# Mutating a nanobody against an Actinomycetes Hsp90 activator homologue

The target was an Activator of Hsp90 ATPase homologue 1/2-like C-terminal domain-containing protein from Actinomycetes: MIMSVPEASQDRIEREIHIDAPIERVFRLVSEPGWFIGDGDPGKTTTTREGDVFVVEFPPYGRFPILPVKSDAPHHVSFRGGDDPARPLVEGTSTLVEFFLSERDGGTLLRVVESGFAAMYPSAERRASALEGNIEGWEMQLAFAKRDAEGGRGE

The starting binder was a 122-residue nanobody: QVQLVESGGGLVQAGGSLRLSCAASGFTDSIYIQAWFRRAPGKEREFVAAIDLETDTDFYTDSVKGRFTISRDHAKNTVSLQMNSLRPEDTAVYYCAAERNKYMFRFIYGYWGQGTRVTVSA

The two are predicted to dock like this:
Amino acid sequence: MIMSVPEASQDRIEREIHIDAPIERVFRLVSEPGWFIGDGDPGKTTTTREGDVFVVEFPPYGRFPILPVKSDAPHHVSFRGGDDPARPLVEGTSTLVEFFLSERDGGTLLRVVESGFAAMYPSAERRASALEGNIEGWEMQLAFAKRDAEGGRGE
Amino acid sequence: QVQLVESGGGLVQAGGSLRLSCAASGFTDSIYIQAWFRRAPGKEREFVAAIDLETDTDFYTDSVKGRFTISRDHAKNTVSLQMNSLRPEDTAVYYCAAERNKYMFRFIYGYWGQGTRVTVSA
Repeated sequence: MIMSVPEASQDRIEREIHIDAPIERVFRLVSEPGWFIGDGDPGKTTTTREGDVFVVEFPPYGRFPILPVKSDAPHHVSFRGGDDPARPLVEGTSTLVEFFLSERDGGTLLRVVESGFAAMYPSAERRASALEGNIEGWEMQLAFAKRDAEGGRGE
Repeated sequence: QVQLVESGGGLVQAGGSLRLSCAASGFTDSIYIQAWFRRAPGKEREFVAAIDLETDTDFYTDSVKGRFTISRDHAKNTVSLQMNSLRPEDTAVYYCAAERNKYMFRFIYGYWGQGTRVTVSA
């Protein structure tokens, strides 16, 4: 029997940012389903609710289904995010996106963990491209959350 | 890398029709979405239509709904824009764009053509 270790680092992304704002304000911002779908201008997206799923439409990029999974205010909130509103949001059709919040240095440490890339992207080439792109994307989205929370949004 | 080449632009009278085509070539990576953008003189580039190539779901800006149809030819890796009931305000350079990764949270189109000019005379 050949012992293979799954590539855990190829299955997930972890990024964090320190935000000079109270943990409760940061939690309100990141607990909005699909807050991370956009370019920092909330006027460019439209969200509709279809049962338990929130579908964020962001032309010209598409429609993004988001399913809330858990909420443990103010320390943790999670969602499943997929790329096809017509498909259920389960392992293989979505990733799990988790936000962890803790108080640090008078502000908030916000950490995102996105996982499930191996099942969602069986092609190694597409998976590697998605991981690389989502690392850059989370850097941008976390920066938007920092800007907004420090600017007093999420009151 | 991916190269995109538009064709089918030209001069047409108001009420007329044109069909634009975008041929993609280059590496074997799958493109998940292709789009048409346009830039009128003195204006910023604006979104016109897009098609998700994995689900065949299409999207349109409001001003072209019912008049424009985006479609793809699976065999030739070509996306077309059928433009009917053209108006003078549709006059613009039309650009084909593509992106390989839908779920990237940075929301950019990574590949762009040079554009094809459409002029709609009154």

The site took in the target's strands and loop from Glu57 to Phe64, loops around Ile37 and Asp83, and a helical stretch from Glu125 to Gln141. From the binder's CDR3 loop, Phe105 lay among target Phe36, Ile37 and Trp138, and Phe107 against target Phe58, Tyr61 and Phe64. Binder Lys102 reached target Asp83, while binder Arg106 paired with target Glu136.

Numbering is sequential along each chain rather than by an antibody scheme, and all mutations were in the binder. Every structure and binding outcome here was computed, not measured.

## Mutant 1

On this prediction, Lys102→Leu/Met104→Gly would make binding much weaker than in the starting design. Lys102 had hydrogen-bonded to the backbone of target Arg63 and Asp83, which a leucine side chain cannot do, while Met104 had only grazed target Asn134. The mutant could not be placed reliably, leaving the cause uncertain.

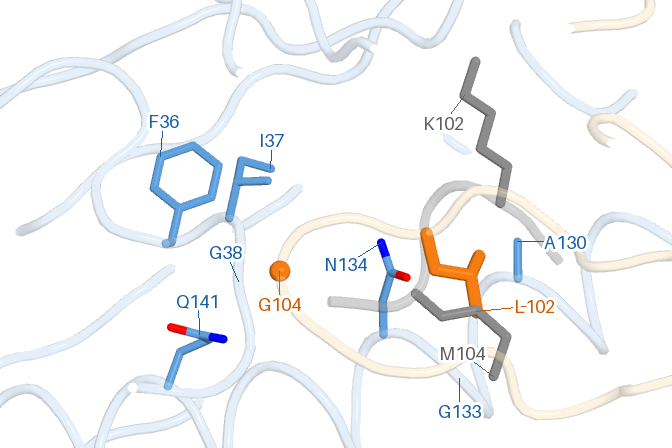
Lys102→Leu/Met104→Gly near target Phe36, Ile37 and Asn134, with old side chains gray, new ones orange and target residues blue. In every panel, a dashed line is a polar contact in that particular model; the text goes by what most predictions agree on, which may be fewer bonds.

## Mutant 2

For Tyr32→Phe/Lys102→Tyr/Tyr109→Trp, predicted binding went sharply downward. All three original side chains had hydrogen-bonded to the target's backbone, Tyr32 at Tyr61 and Tyr109 at Pro60. Removing their hydroxyl and amino groups may have been costly, but no dependable complex emerged.

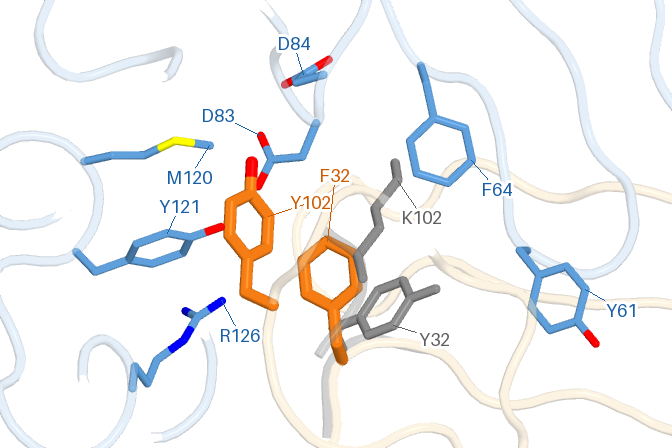
Lys102→Tyr/Tyr32→Phe laid onto the earlier design's pose, near target Tyr61, Phe64 and Asp83.

## Mutant 3

The Lys102→Leu/Phe105→Thr/Tyr109→Phe mutant was expected to bind less avidly than the starting design. Leu102 rested on target Tyr61 instead of Asp83, and Phe109 kept its packing but lost the hydrogen bond to target Pro60. Thr105 hydrogen-bonded to target Asn134 but no longer reached Phe36 or Ile37. The new polar contacts apparently did not cover these losses.

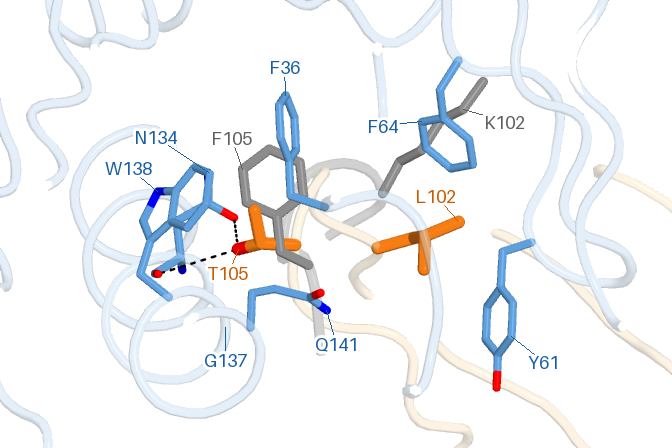
Phe105→Thr/Lys102→Leu with target Phe36, Tyr61, Asn134 and Trp138.

## Mutant 4

Carrying Asp29→Glu/Phe59→Thr/Phe105→Gly, the binder was predicted to attach less firmly. Asp29 had made no lasting contact, but Phe59 had covered target Gly62 and Arg63, and Phe105 had filled the space by target Trp138. Losing both rings was a plausible cause, although the new binding geometry was unresolved.

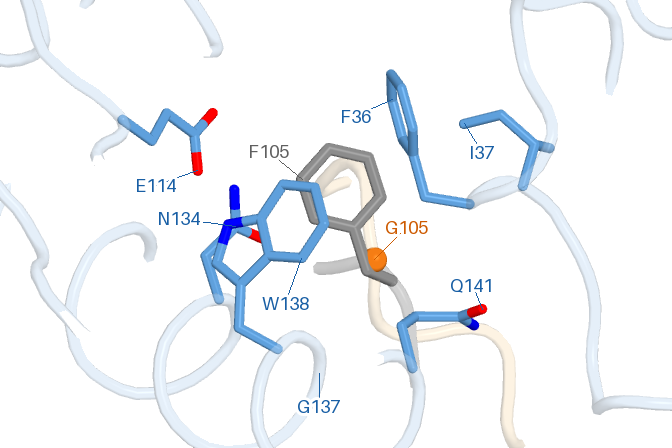
Phe105→Gly with target Phe36, Ile37 and Trp138.

## Mutant 5

Lys102→Leu/Met104→His/Ile108→Tyr seemed to hurt modelled binding badly. Met104 and Ile108 had only brushed the target, so Lys102's hydrogen bonds were the most obvious sacrifice. Without a trustworthy pose, crowding by the new rings could not be excluded.

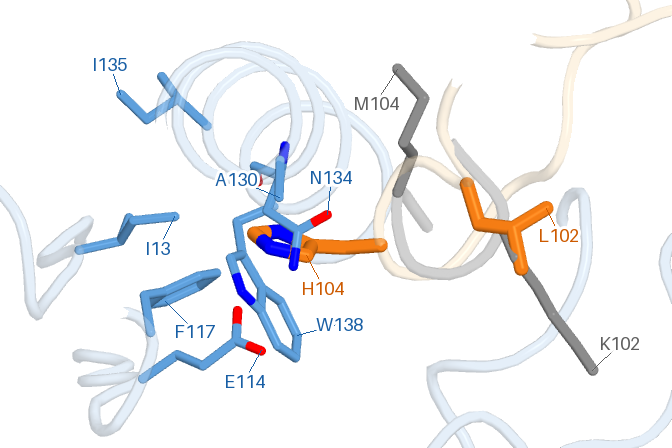
Met104→His/Lys102→Leu overlaid on the earlier design's pose, with target Glu114, Asn134 and Trp138.

## Mutant 6

Put simply, Asp29→Glu/Glu54→Ala/Met104→Asn made the binder stick far less tightly in the prediction. Alanine removed a likely repulsion between binder Glu54 and target Asp83, but also a salt bridge to target Arg126. That loss, or a polar residue at 104, may have mattered; the mutant's own contacts were too uncertain to tell.

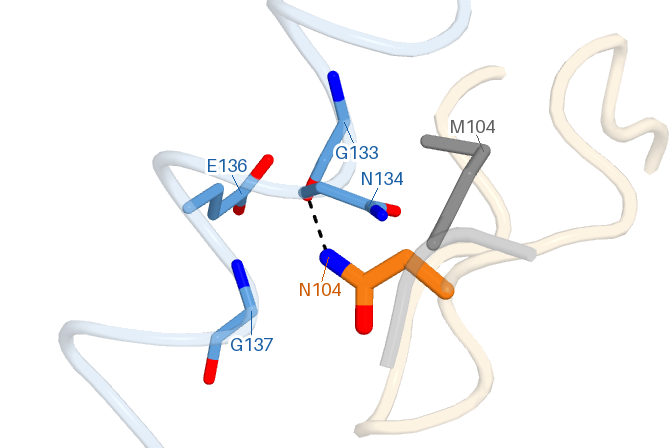
Met104→Asn with target Gly133, Asn134 and Glu136.

## Mutant 7

On this prediction, Phe105→Val/Phe107→Val would leave binding about the same, and it was not kept. Val105 still touched target Phe36 and Trp138, and Val107 still met target Phe58, Tyr61 and Phe64. Smaller hydrophobic side chains thus seemed adequate, perhaps helped by new contacts from binder Tyr103 and Met104.

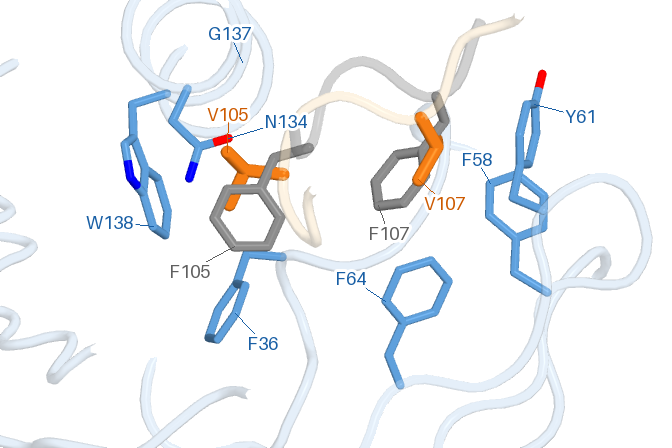
Phe105→Val/Phe107→Val with target Phe36, Phe58, Tyr61 and Trp138.

## Mutant 8

With Tyr32→Arg/Tyr103→Arg, predicted binding moved little in either direction, so the starting design stayed. Arg32 exchanged a hydrogen bond to target Tyr61 for a hydrogen bond and salt bridge to target Asp83, possibly an even trade. Residue 103 hardly met the target before or after.

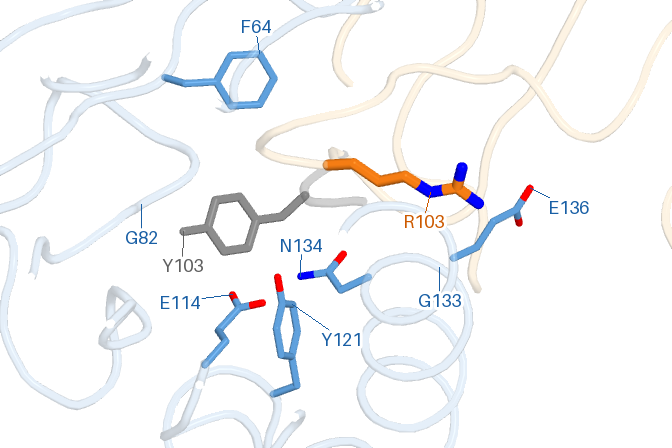
Tyr103→Arg with target Phe64, Gly133 and Glu136.

## Mutant 9

The Met104→Asp/Phe105→Glu mutant was expected to bind far less avidly, and it had no convincing placement. Phe105 had occupied a largely hydrophobic pocket bordered by target Glu114. A carboxylate there would probably pay both for shedding water and for approaching a like charge.

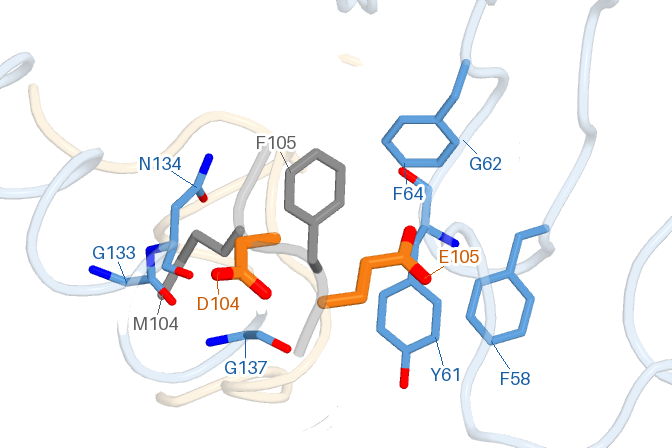
Phe105→Glu/Met104→Asp laid onto the earlier design's pose, with target Tyr61, Phe64 and Asn134.

## Mutant 10

Carrying Tyr32→Asp/Asn101→Phe, the binder was predicted to attach far more firmly, and it became the best design so far. Asp32 gave up the hydrogen bond to target Tyr61 and formed a salt bridge with target Arg126, despite lying near the negative Asp83. Phe101 replaced a hydrogen bond to target Ser129 with packing against Ser129 and Arg126. Arginine offers both a charge and a long surface for a ring to rest on, so the mutations may have complemented each other, though neither was tested alone.

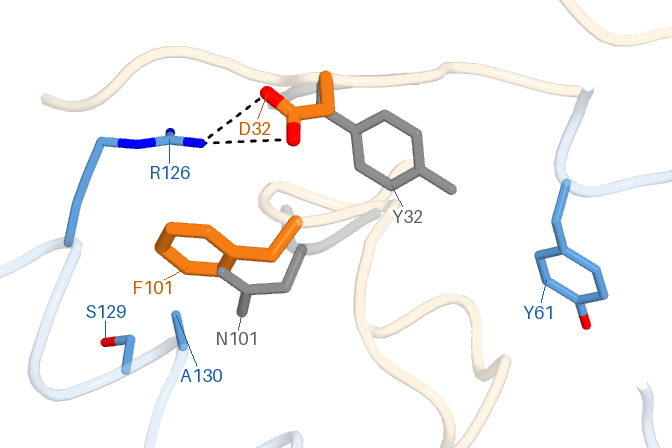
Asn101→Phe/Tyr32→Asp with target Tyr61, Arg126 and Ser129.

## Mutant 11

Thr57→Asp/Phe101→Gly/Phe107→Pro seemed to hurt computed binding severely relative to mutant 10. Thr57 had no consistent contact, but the other mutations removed rings lying against target Arg126 and Tyr61. Proline also restricts the backbone and lacks an amide hydrogen. These were only likely causes, since no reliable complex was obtained.

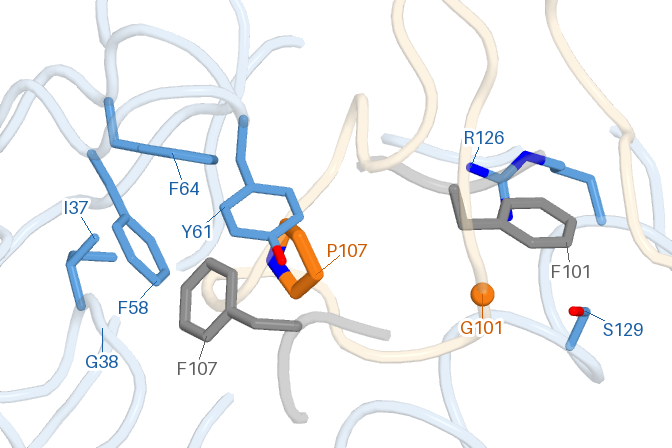
Phe107→Pro/Phe101→Gly with target Phe58, Tyr61 and Arg126.

## Mutant 12

In short, Phe101→Glu/Phe105→Asn made the modelled binder stick far less tightly. Glu101 formed a salt bridge with target Arg126 and a hydrogen bond to Ser129. Asn105 bonded to the backbone of target Asn134 but lost Phe36 and Ile37. Even well-matched polar contacts apparently could not replace the packing of both rings.

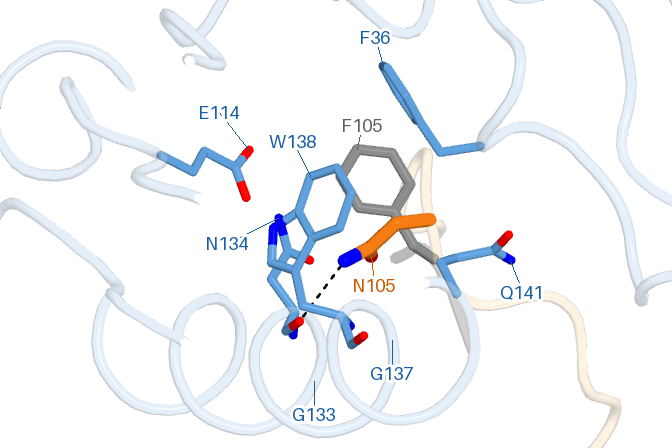
Phe105→Asn with target Phe36, Asn134 and Trp138.

## Mutant 13

On this prediction, Ser30→Phe/Phe101→Trp would make binding weaker. Phe30 lay against target Glu125 and lost serine's hydrogen bond to target Arg126. Trp101 kept the earlier packing and added a hydrogen bond to target Ser129. The contacts pointed toward position 30, although tryptophan's bulk could also have contributed.

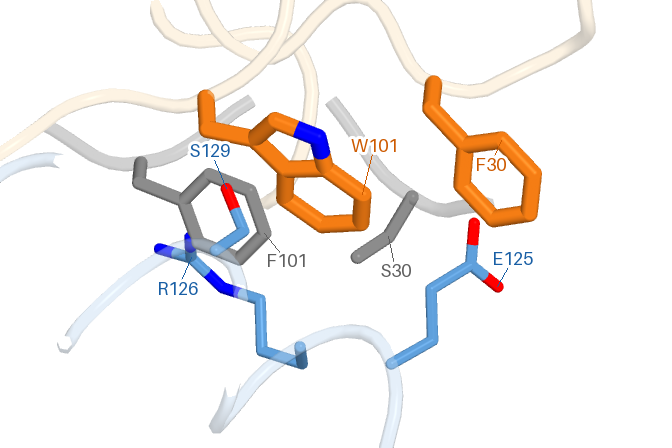
Phe101→Trp/Ser30→Phe with target Glu125, Arg126 and Ser129.

## Mutant 14

For Asp29→Arg/Asp32→Tyr/Lys102→Phe, the direction of predicted binding was steeply downward. Arg29 might have suited nearby target Glu125, but the mutant gave up Asp32's salt bridge to target Arg126 and Lys102's hydrogen bond to target Asp83. Its new contacts could not be established.

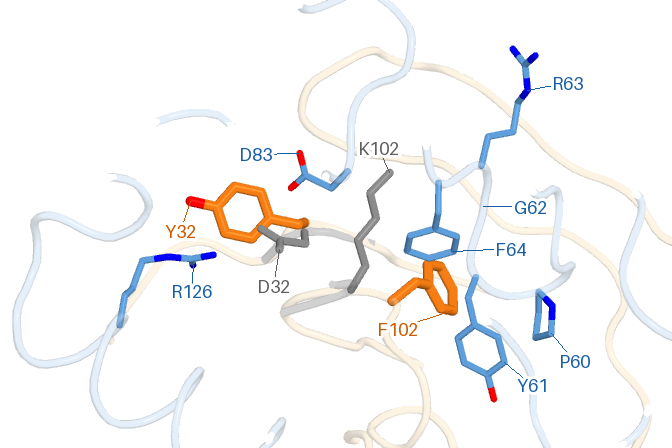
Asp32→Tyr/Lys102→Phe overlaid on the earlier design's pose, with target Tyr61, Asp83 and Arg126.

## Mutant 15

The Asp32→Glu/Tyr103→Phe mutant was expected to bind about as avidly as mutant 10, which remained the best design so far. Glu32 preserved the salt bridge to target Arg126. Tyr103 had by now settled against target Phe64, hydrogen-bonding to Gly81 and Thr95. Lacking the hydroxyl, Phe103 lay instead along target Ser129, Ala130 and Gly133, apparently a comparable fit.

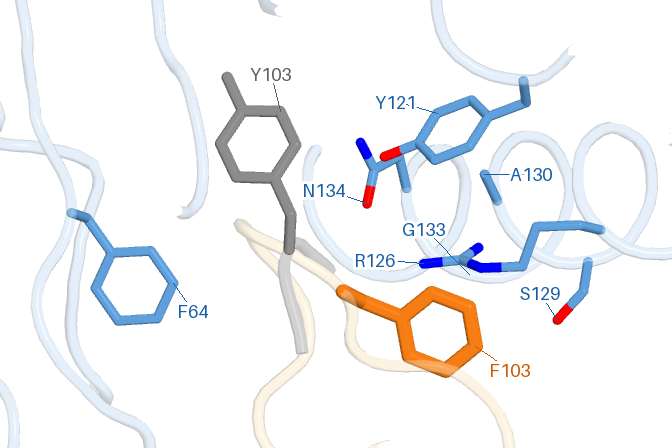
Tyr103→Phe with target Phe64, Ser129, Ala130 and Gly133.

## Mutant 16

Carrying Asp58→Thr/Phe107→Trp, the binder was predicted to attach more firmly, and both mutations were carried forward. Trp107 retained the packing against target Ile37, Phe58, Tyr61 and Phe64 and added hydrogen bonding to the backbone of target Phe36 and Gly38. Its indole NH, which phenylalanine lacks, was the likelier source of the gain, since binder residue 58 made no steady contact in either form.

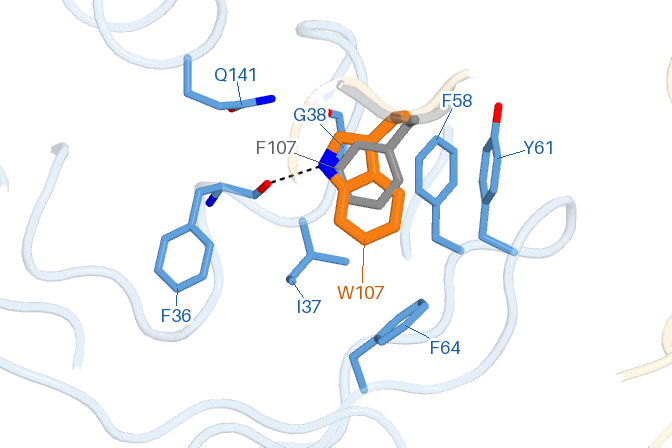
Phe107→Trp with target Phe36, Gly38, Phe58 and Tyr61.

## Mutant 17

Ser30→Val/Ala50→Met/Phe105→His seemed to help modelled binding, and the mutant became the best design so far. Val30 kept a hydrogen bond to target Arg126 through its backbone. Met50 packed against target Pro60 and Tyr61, where alanine had scarcely reached Pro60. His105 kept a ring beside target Phe36 and Trp138 while hydrogen-bonding to Glu114. Either gain may have outweighed the loss of binder Tyr103's hydrogen bonds.

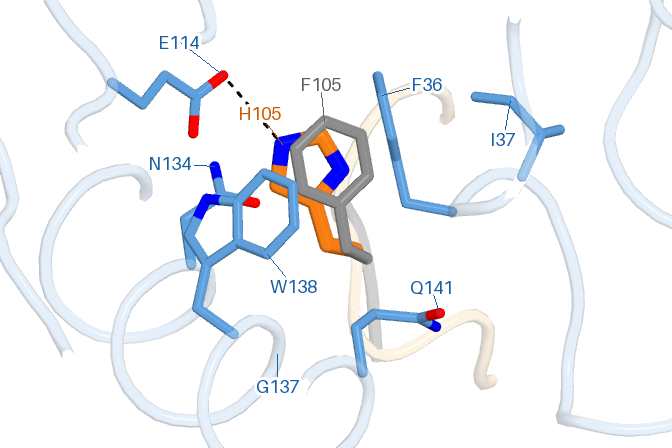
Phe105→His with target Phe36, Glu114 and Trp138.

## Mutant 18

Put simply, Asp32→Glu/Met104→Ile was predicted to make the binder stick far less tightly, and it was dropped. Glu32 kept the salt bridge to target Arg126, as in mutant 15, so suspicion fell on position 104. Methionine had lain along target Ala130, Gly133 and Asn134, whereas the branched isoleucine made only glancing contacts. Binder Val30, Ile33 and Met50 also lost contacts, suggesting a wider shift.

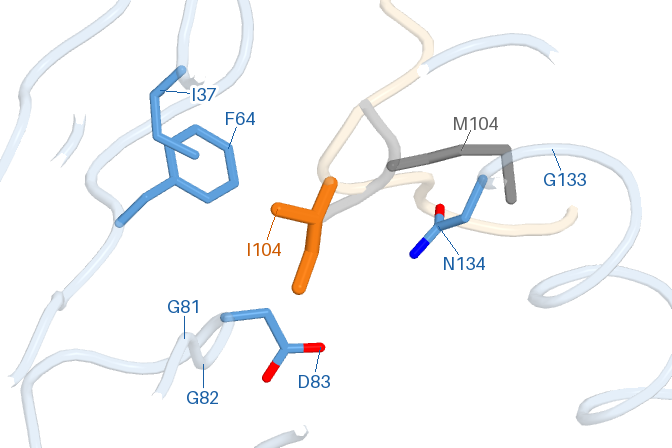
Met104→Ile with target Ile37, Phe64, Gly133 and Asn134.

## The final design

Mutant 17 was the best overall, with a confidently modelled interface and far stronger predicted binding than the start. It carried Ser30→Val/Tyr32→Asp/Ala50→Met/Asp58→Thr/Asn101→Phe/Phe105→His/Phe107→Trp.

Final sequence: QVQLVESGGGLVQAGGSLRLSCAASGFTDVIDIQAWFRRAPGKEREFVAMIDLETDTTFYTDSVKGRFTISRDHAKNTVSLQMNSLRPEDTAVYYCAAERFKYMHRWIYGYWGQGTRVTVSA

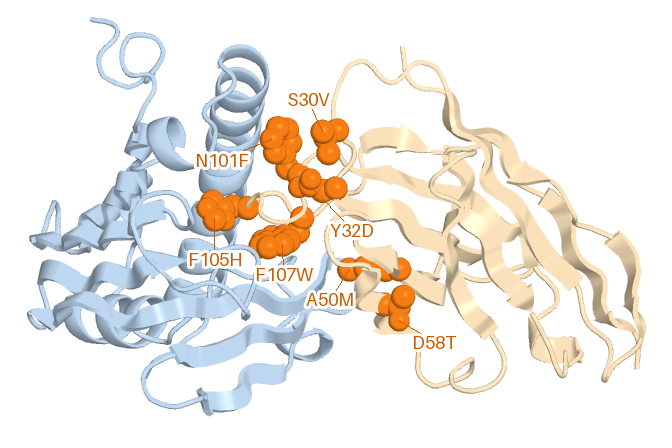
The final complex, with the target pale blue, the binder pale orange and side chains that differ from the start as orange spheres.

## What this target wants

The predictions favored an interface carried mainly by CDR3, although mutations always came in groups, so preferences at single positions are inferences. Binder position 107 suited tryptophan, against target Phe58, Tyr61 and Phe64, and position 105 suited histidine, among target Phe36, Trp138 and Glu114. Each added hydrogen bonding without giving up ring packing. Valine at both was tolerated.

Around target Arg126, the predictions favored phenylalanine at binder position 101 together with an acidic side chain at 32. Binder Lys102 reached the backbone of target Asp83, binder Met104 followed the helix, and binder Arg106 paired with target Glu136. Binder Phe47, Met50, Phe59 and Tyr109 gave hydrophobic cover to the target's Pro59–Arg63 segment.

The predictions argued against replacing Lys102 or Met104, since every mutant that did so fared worse, even when Met104 appeared to touch very little. They also disfavored combinations that put glycine or glutamate at 101 or 105, threonine or asparagine at 105, or proline at 107.